The surface covered by this nanobody, on a DUF7668 domain-containing protein from an unclassified Emticicia, spanned a helix, several strands and nearby loops. It was rich in acidic side chains, with a few aromatic ones among them. All structures and outcomes described here were computed, and none was confirmed by experiment.

Target sequence: MKKNNIEKILKKVVEYLTDGNYNLVYENDKNKRLSIAEIETAIKEYNGTISFPPNNAFDNFYDYNDESSNENFIEFNLWFDNSESDLTLSITIYETGEYSIEDIHVL

Starting nanobody: QVQLVESGGGLVRTGGSLRLSCAASGSISSSYHWKWYRQAPGLQREWIATIYNSGAVRYASSVEGRFTGSRENEETVYLYLNNLEPEDTAVYYCEVYNQRTGDSYWGQGTQVTVSS

Here is the predicted structure of the unmutated complex.
Amino acid sequence: MKKNNIEKILKKVVEYLTDGNYNLVYENDKNKRLSIAEIETAIKEYNGTISFPPNNAFDNFYDYNDESSNENFIEFNLWFDNSESDLTLSITIYETGEYSIEDIHVL
Amino acid sequence: QVQLVESGGGLVRTGGSLRLSCAASGSISSSYHWKWYRQAPGLQREWIATIYNSGAVRYASSVEGRFTGSRENEETVYLYLNNLEPEDTAVYYCEVYNQRTGDSYWGQGTQVTVSS
């Protein structure tokens, strides 16, 4: 999957999380591995206030699949208090533009 | 192939306590997380706790402060149920989940019944 397609979906999900729109994260989640309560708890229990990353942060994610894959497992560090944190969003992004949240936790 | 078995359920009065166990057929690698769920009759399965390999535990707000999860070792986790209420009556399930592979294994559940 091309990097730009991954970044587009990742930005949308991170925007939902930053805005506290946990229902939207859940409703658009293909596999719904985490409940709304699990998503909300992961964000709210972490120390600090979630903040939207600078645009260049979306150039730096771990992609565990190659560009030819039609689904890619991604790890992206969420930002709190305008700083990169160790709270990691683990997400599968599909060529269709869908996503599945796998977990949100400190690796 | 991993097999999980929950145990420790039973009938208890309001305000009582129980300890649930989830035992695996072998050692669970550090890539897996342990999760507790419950399902009351006619309701959807509800997440109640996640126990990470680090020992960190997250709780659903409905059980926070009353339930305590702990990891005994690579084969066993516990869930301590305190100050039980009739609304806690459910079948309690254990799951192990690997976020990188998508592998998931479930136990068959243990019944908890809280009488008034």

Residues were numbered sequentially along each chain, without an antibody numbering scheme. In the starting model, framework Trp47 lay against Ala37, Glu38 and Thr41 of the target helix, while the three CDR loops reached across the helix and strands. Each variant was made from, and compared with, the best design so far, called the incumbent.

The first variant combined Y59D in CDR2 with Q99G in CDR3. Tyr59 had only grazed target Thr41 and Glu45, whereas Gln99 had hydrogen-bonded to target Ser90 and His105 and rested on Glu102 and Asp103. The variant scored far below the incumbent and gave no reliable binding mode. Glycine left no side chain to reach the strands, and aspartate may have been repelled by target Glu45.

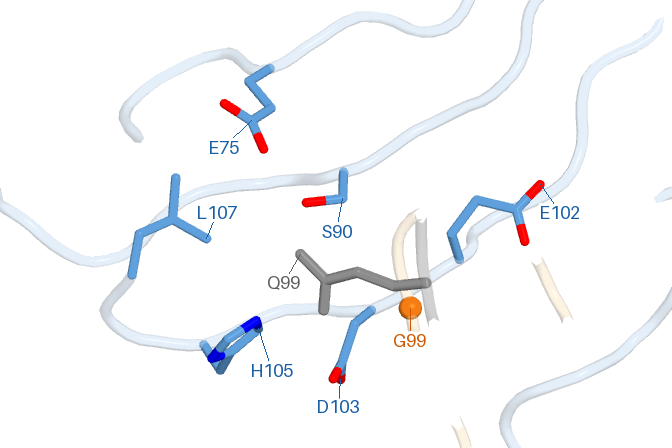
Q99G is shown near target Ser90, Glu102, Asp103 and His105, with the old side chain gray, the new residue orange and target residues blue, as in all close-ups. Only one of the repeated predictions is pictured each time, with dashes for its possible hydrogen bonds; the description keeps to bonds found in a majority of the models.

Y52F and Y97H altered two tyrosines. Tyr52 in CDR2 had hydrogen-bonded to target Asp103 and leaned on His105; Tyr97 in CDR3 had lain against target Arg33 and hydrogen-bonded to Glu102. The pair was expected to reduce affinity sharply, and the complex could not be modelled with confidence. Phenylalanine lacks the hydroxyl and histidine is shorter, so both bonds to target carboxylates were probably lost.

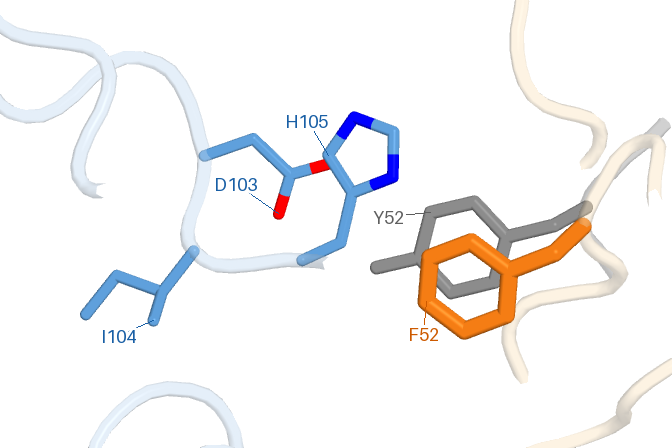
Y52F is shown near target Asp103, Ile104 and His105, with the variant laid onto the incumbent's pose.

Y52L and Q99H replaced residues that had both touched target Asp103 and His105. This variant also scored far below the incumbent, with its placement uncertain. Leucine cannot hydrogen-bond through its side chain, and a rigid imidazole may not have reproduced the glutamine's bonding geometry.

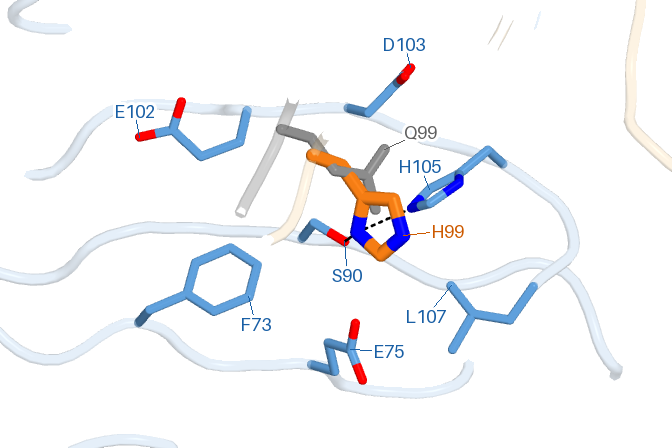
Q99H is shown among target Ser90, Glu102, Asp103 and His105.

T50S shortened a CDR2 residue in marginal contact with target Glu38, and Y97F removed the hydroxyl that had bonded to target Glu102. Conservative as they were, the replacements gave a score far below the incumbent's and no dependable pose. The missing hydroxyl was the likelier cause, although the serine was never tested separately.

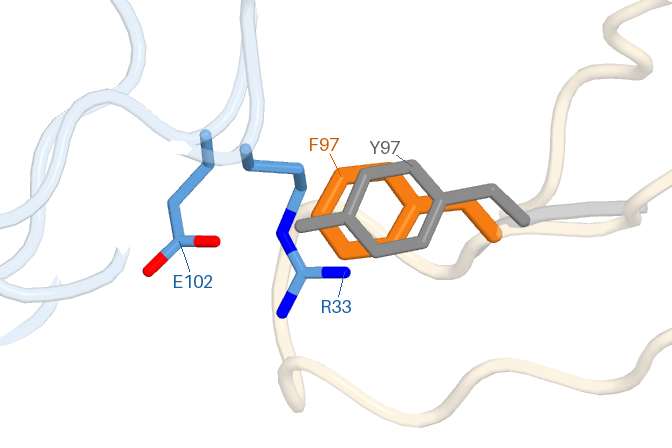
Y97F is shown beside target Arg33 and Glu102.

R58H, Y59F and Y97E came next. Arg58 in CDR2 had stretched over target Thr41, Ala42 and His105 and hydrogen-bonded to the backbone of Ile104, linking helix to strand. Tyr59 had skimmed the helix, and Tyr97 had spanned target Arg33 and Glu102. A large loss of affinity was predicted, and no convincing complex emerged. Histidine was probably too short for the arginine's role, while the new glutamate would have faced a like charge in target Glu102.

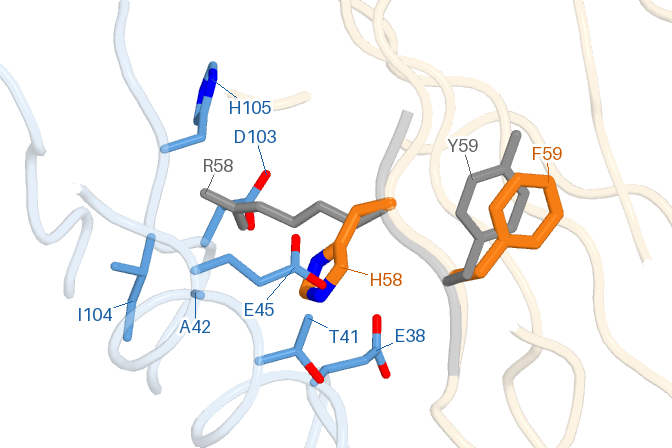
R58H and Y59F are shown near target Thr41, Ala42, Glu45 and Ile104, with the variant superposed on the incumbent's pose.

Another variant carried H33T and K35E in CDR1, with R100L in CDR3. His33 had hydrogen-bonded to target Asp103, and Lys35 had formed a salt bridge with target Glu38 despite lying close to Arg33. Arg100 had rested on target Tyr64 and Phe73 and paired with Glu75. The score fell far below the incumbent's, and the pose was unresolved. Reversing the charge opposite target Glu38 was a plausible cause, though the other replacements could have contributed.

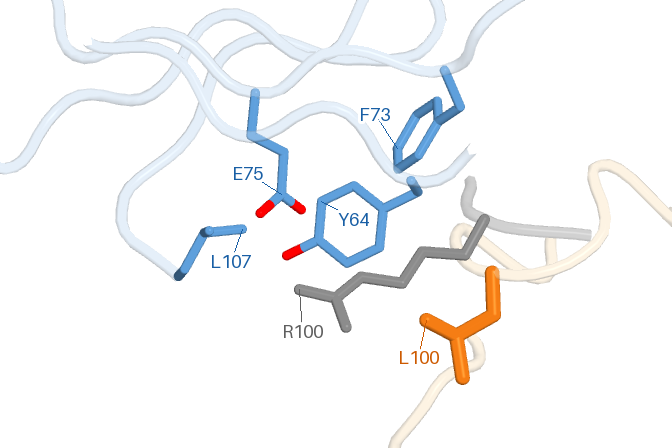
R100L is shown near target Tyr64, Phe73 and Glu75, with the variant laid onto the incumbent's pose.

R58N and Q99K changed the arginine that had reached the backbone of target Ile104 and the glutamine that had bonded to target Ser90 and His105. Together they were expected to reduce affinity greatly, and no trustworthy pose was found. Lysine might have suited the acidic strands, but asparagine probably could not span the gap that arginine had crossed.

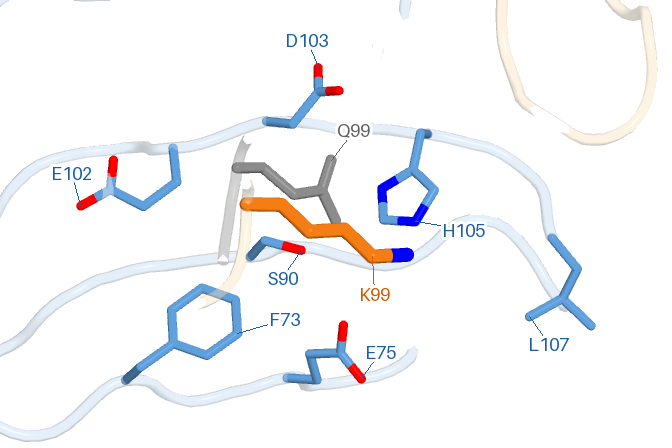
Q99K is shown among target Glu75, Ser90, Glu102, Asp103 and His105.

R58E, Y59Q and Q99E altered those same positions, along with the tyrosine bordering target Thr41 and Glu45. The result scored far below the incumbent and could not be placed reliably. Exchanging a positive and a neutral residue for glutamates probably created repulsion, particularly near target Glu102 and Asp103.

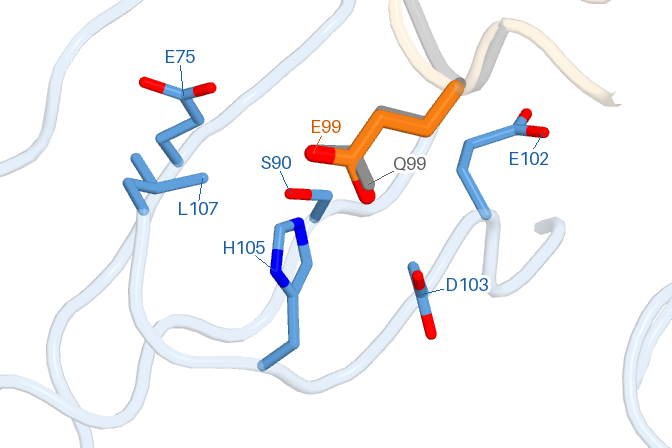
Q99E is shown near target Glu75, Glu102 and Asp103, with the variant superposed on the incumbent's pose.

H33Y, Y97D and R100Y replaced the binder's partners for target Asp103, Glu102 and Glu75, respectively. Predicted affinity dropped steeply, and the binding mode remained undefined. Aspartate at position 97 offered neither a ring for target Arg33 nor a donor for Glu102, which may have mattered most.

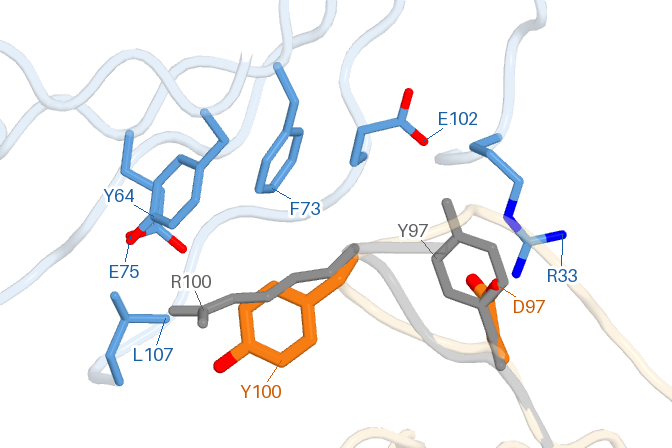
R100Y and Y97D are shown near target Arg33, Tyr64, Phe73, Glu75 and Glu102, with the variant laid onto the incumbent's pose.

Q99R and R100L changed adjacent CDR3 residues, the former previously bonded to target Ser90 and His105, the latter to Glu75. This variant scored far below the incumbent and lacked a credible pose. Although the loop kept its net charge, moving the arginine may have disturbed existing contacts without enough support elsewhere.

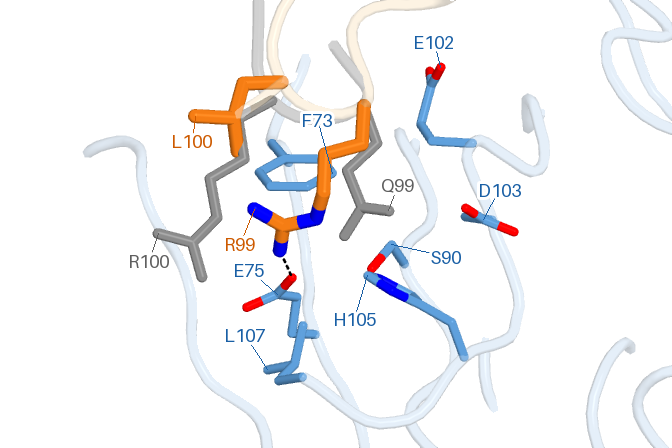
Q99R and R100L are shown near target Phe73, Glu75, Ser90 and His105.

Y52R, R58I and Y97I removed side chains that had hydrogen-bonded to target Asp103, Ile104 and Glu102, respectively. The combination was expected to reduce affinity substantially, and modelling did not settle on a complex. Neither isoleucine could donate a side-chain hydrogen bond, and the new arginine apparently did not compensate.

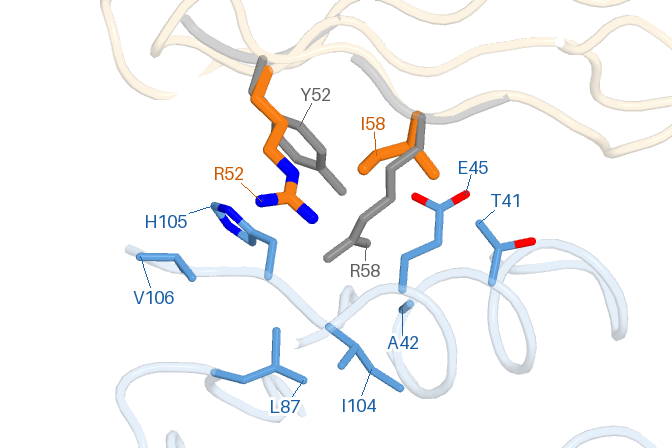
R58I and Y52R are shown near target Thr41, Ala42, Ile104 and His105, with the variant superposed on the incumbent's pose.

Q99R was then paired with G102R, also in CDR3. Gln99 had bonded to target Ser90 and His105, while Gly102 had made no lasting contact. The variant scored above the starting design and became the incumbent. Arg99 formed a salt bridge with target Glu75, kept the Ser90 bond and lay against Glu102 and Asp103. Binder Arg102 formed salt bridges with target Glu71 and Glu102, packed against the latter and hydrogen-bonded to Tyr94. The long, positive side chains seemed well matched to these acidic strands. Since Q99R had fared poorly alongside R100L, the added reach of Arg102 was a likely factor, though it was not isolated.

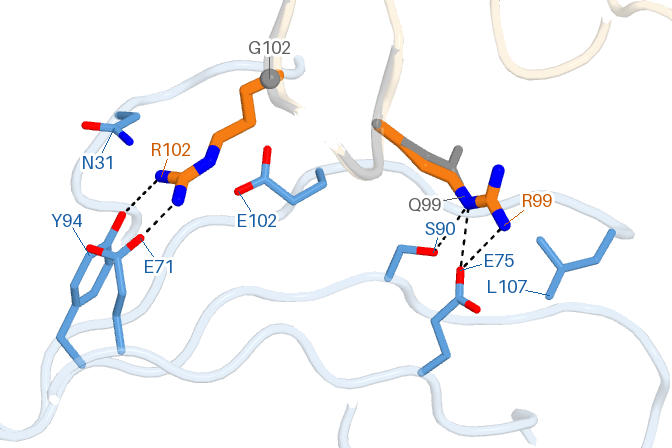
Q99R and G102R are shown among target Glu71, Glu75, Ser90, Tyr94 and Glu102.

On this background, H33K replaced a histidine that now only brushed target Asp103, and R99N removed the arginine paired with target Glu75. The score was essentially unchanged, so the incumbent stayed. Lys33 gained a salt bridge with target Asp103, but Asn99 merely rested on target Glu102, and binder Arg102 no longer packed there. The gain and losses may have cancelled.

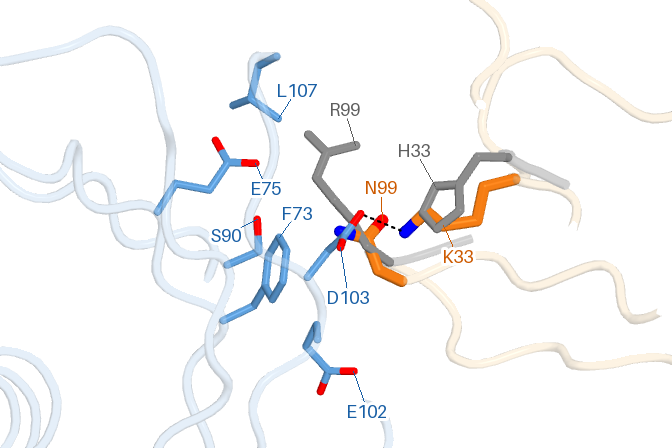
R99N and H33K are shown near target Glu75, Ser90, Glu102 and Asp103.

V57T changed a CDR2 residue with no persistent target contact, and R100L an arginine that still lay on target Tyr64 and Phe73 but no longer paired with Glu75. The variant was expected to enhance affinity and became the incumbent. Leu100 kept the aromatic contacts, while Thr57 stayed clear of the target. Binder Tyr52 gained packing against target Asp103, although Arg99 lost its Ser90 bond and its packing on Glu102 and Asp103. Leucine plausibly suited the aromatic patch once both new arginines were engaging the surrounding acids; its earlier appearances had been in variants lacking Arg102. A contribution from V57T could not be excluded.

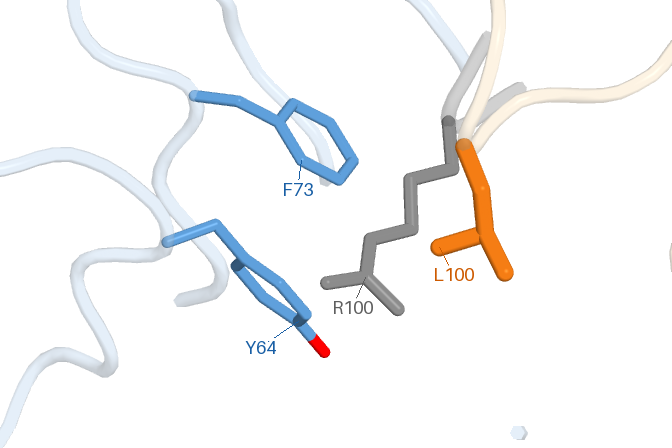
R100L is shown against target Tyr64 and Phe73.

Y52H and E95Q followed. Tyr52 had bonded to target Asp103 and lain against His105, and Glu95 in CDR3 had formed a salt bridge with target Arg33. The variant scored far below the incumbent, with no well-supported pose. Glutamine removed the charge complementing that arginine, and histidine may have fallen short of the aspartate.

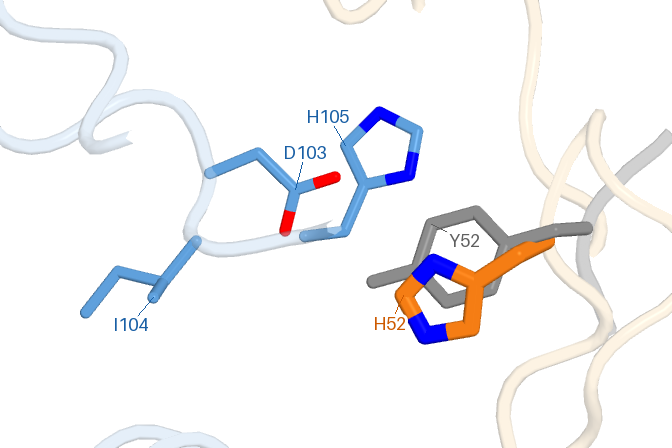
Y52H is shown near target Asp103, Ile104 and His105, with the variant laid onto the incumbent's pose.

H33R and Y59H replaced residues in light contact with the target, at Asp103 and at Thr41 and Glu45, respectively. A large reduction in affinity was predicted. Arg33 of the binder formed a salt bridge with target Asp103 and a hydrogen bond with His105, while His59 still grazed the helix. However, binder Tyr52 lost its hold on target Asp103, and Arg99 its contact with Leu107. The bulky arginine may have displaced the tyrosine from a more valuable interaction.

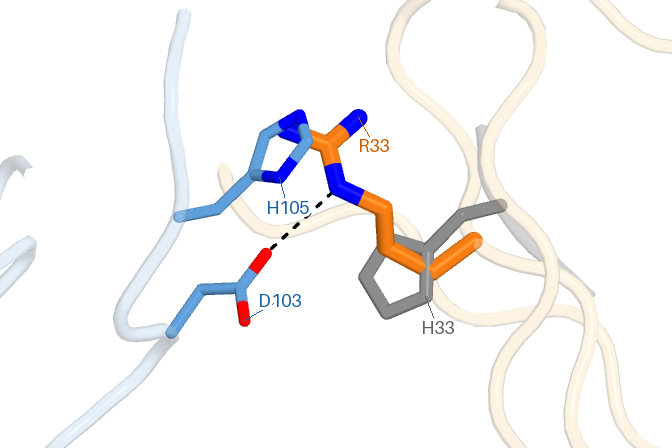
H33R is shown beside target Asp103 and His105.

Y52E, Y59T and Y97R exchanged the tyrosines that had bonded to target Asp103, skirted the helix, and spanned target Arg33 and Glu102, respectively. The score was far below the incumbent's, and the pose was indeterminate. Like charges probably clashed, with Glu52 facing target Asp103 and Arg97 facing target Arg33.

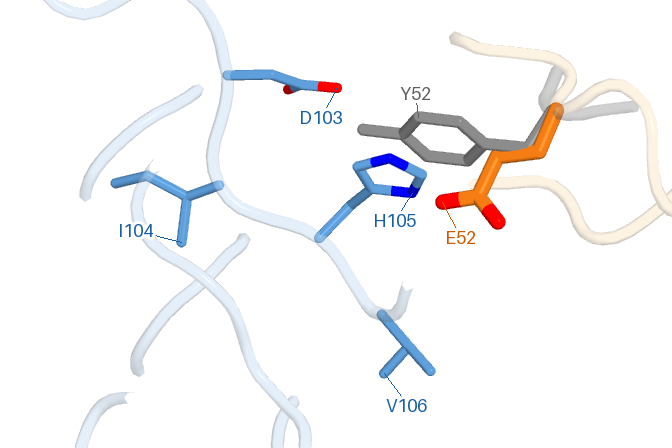
Y52E is shown near target Asp103 and His105, with the variant superposed on the incumbent's pose.

S31D, H33I and W34F all fell in CDR1. Ser31 and Trp34 had no consistent target contact, and His33 had only brushed target Asp103. This variant scored above the incumbent and replaced it. Asp31 and Phe34 remained away from the target, and Ile33 touched Asp103 just as lightly. The contacts did not explain the gain, which could not be assigned to any one replacement.

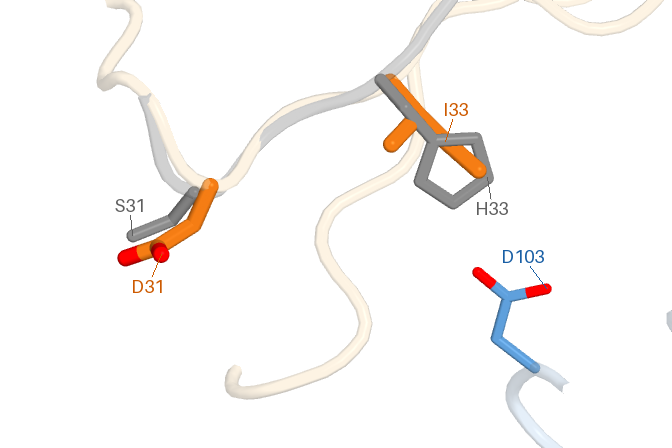
H33I and S31D are shown with target Asp103.

That variant was the best overall, carrying S31D, H33I, W34F, V57T, Q99R, R100L and G102R. It scored far above the starting design, and its interface was predicted with confidence. In its model, Arg99 again bonded to target Ser90 and touched Leu107, while framework Glu64 lay near the like-charged target Glu45.

Final nanobody: QVQLVESGGGLVRTGGSLRLSCAASGSISSDYIFKWYRQAPGLQREWIATIYNSGATRYASSVEGRFTGSRENEETVYLYLNNLEPEDTAVYYCEVYNRLTRDSYWGQGTQVTVSS

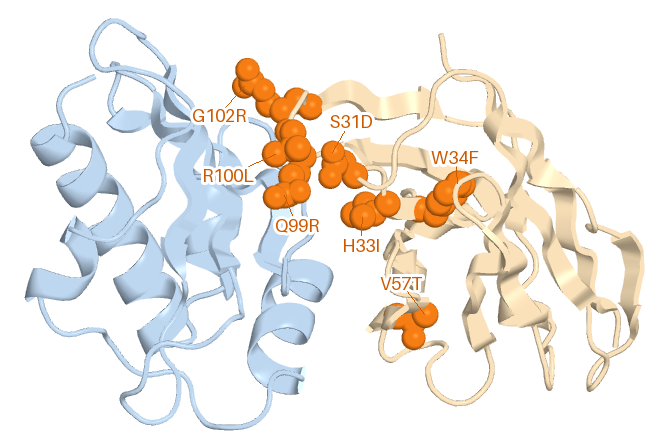
The whole final complex is shown with the target pale blue, the binder pale orange and side chains differing from the start as orange spheres.

Overall, the predictions favored a CDR3 with arginines at 99 and 102, reaching target Glu75 and Glu71, and a leucine at 100 against target Tyr64 and Phe73, provided Arg102 was present. They also favored retaining binder Tyr52 and Tyr97, whose rings met target His105 and Arg33 and whose hydroxyls could bond to Asp103 and Glu102, and a long donor, Arg58, reaching the backbone of target Ile104. Every variant altering one of those three scored far below its incumbent, though always with other replacements present. The same held for the peripheral Tyr59, whose own importance remained unclear. The best model also kept binder Trp47 on the helix, Lys35 opposite target Glu38 and Glu95 opposite target Arg33. The predictions argued against placing acids opposite the target's carboxylates, shortening the main hydrogen-bond donors, or adding a salt bridge from position 33 at the expense of Tyr52.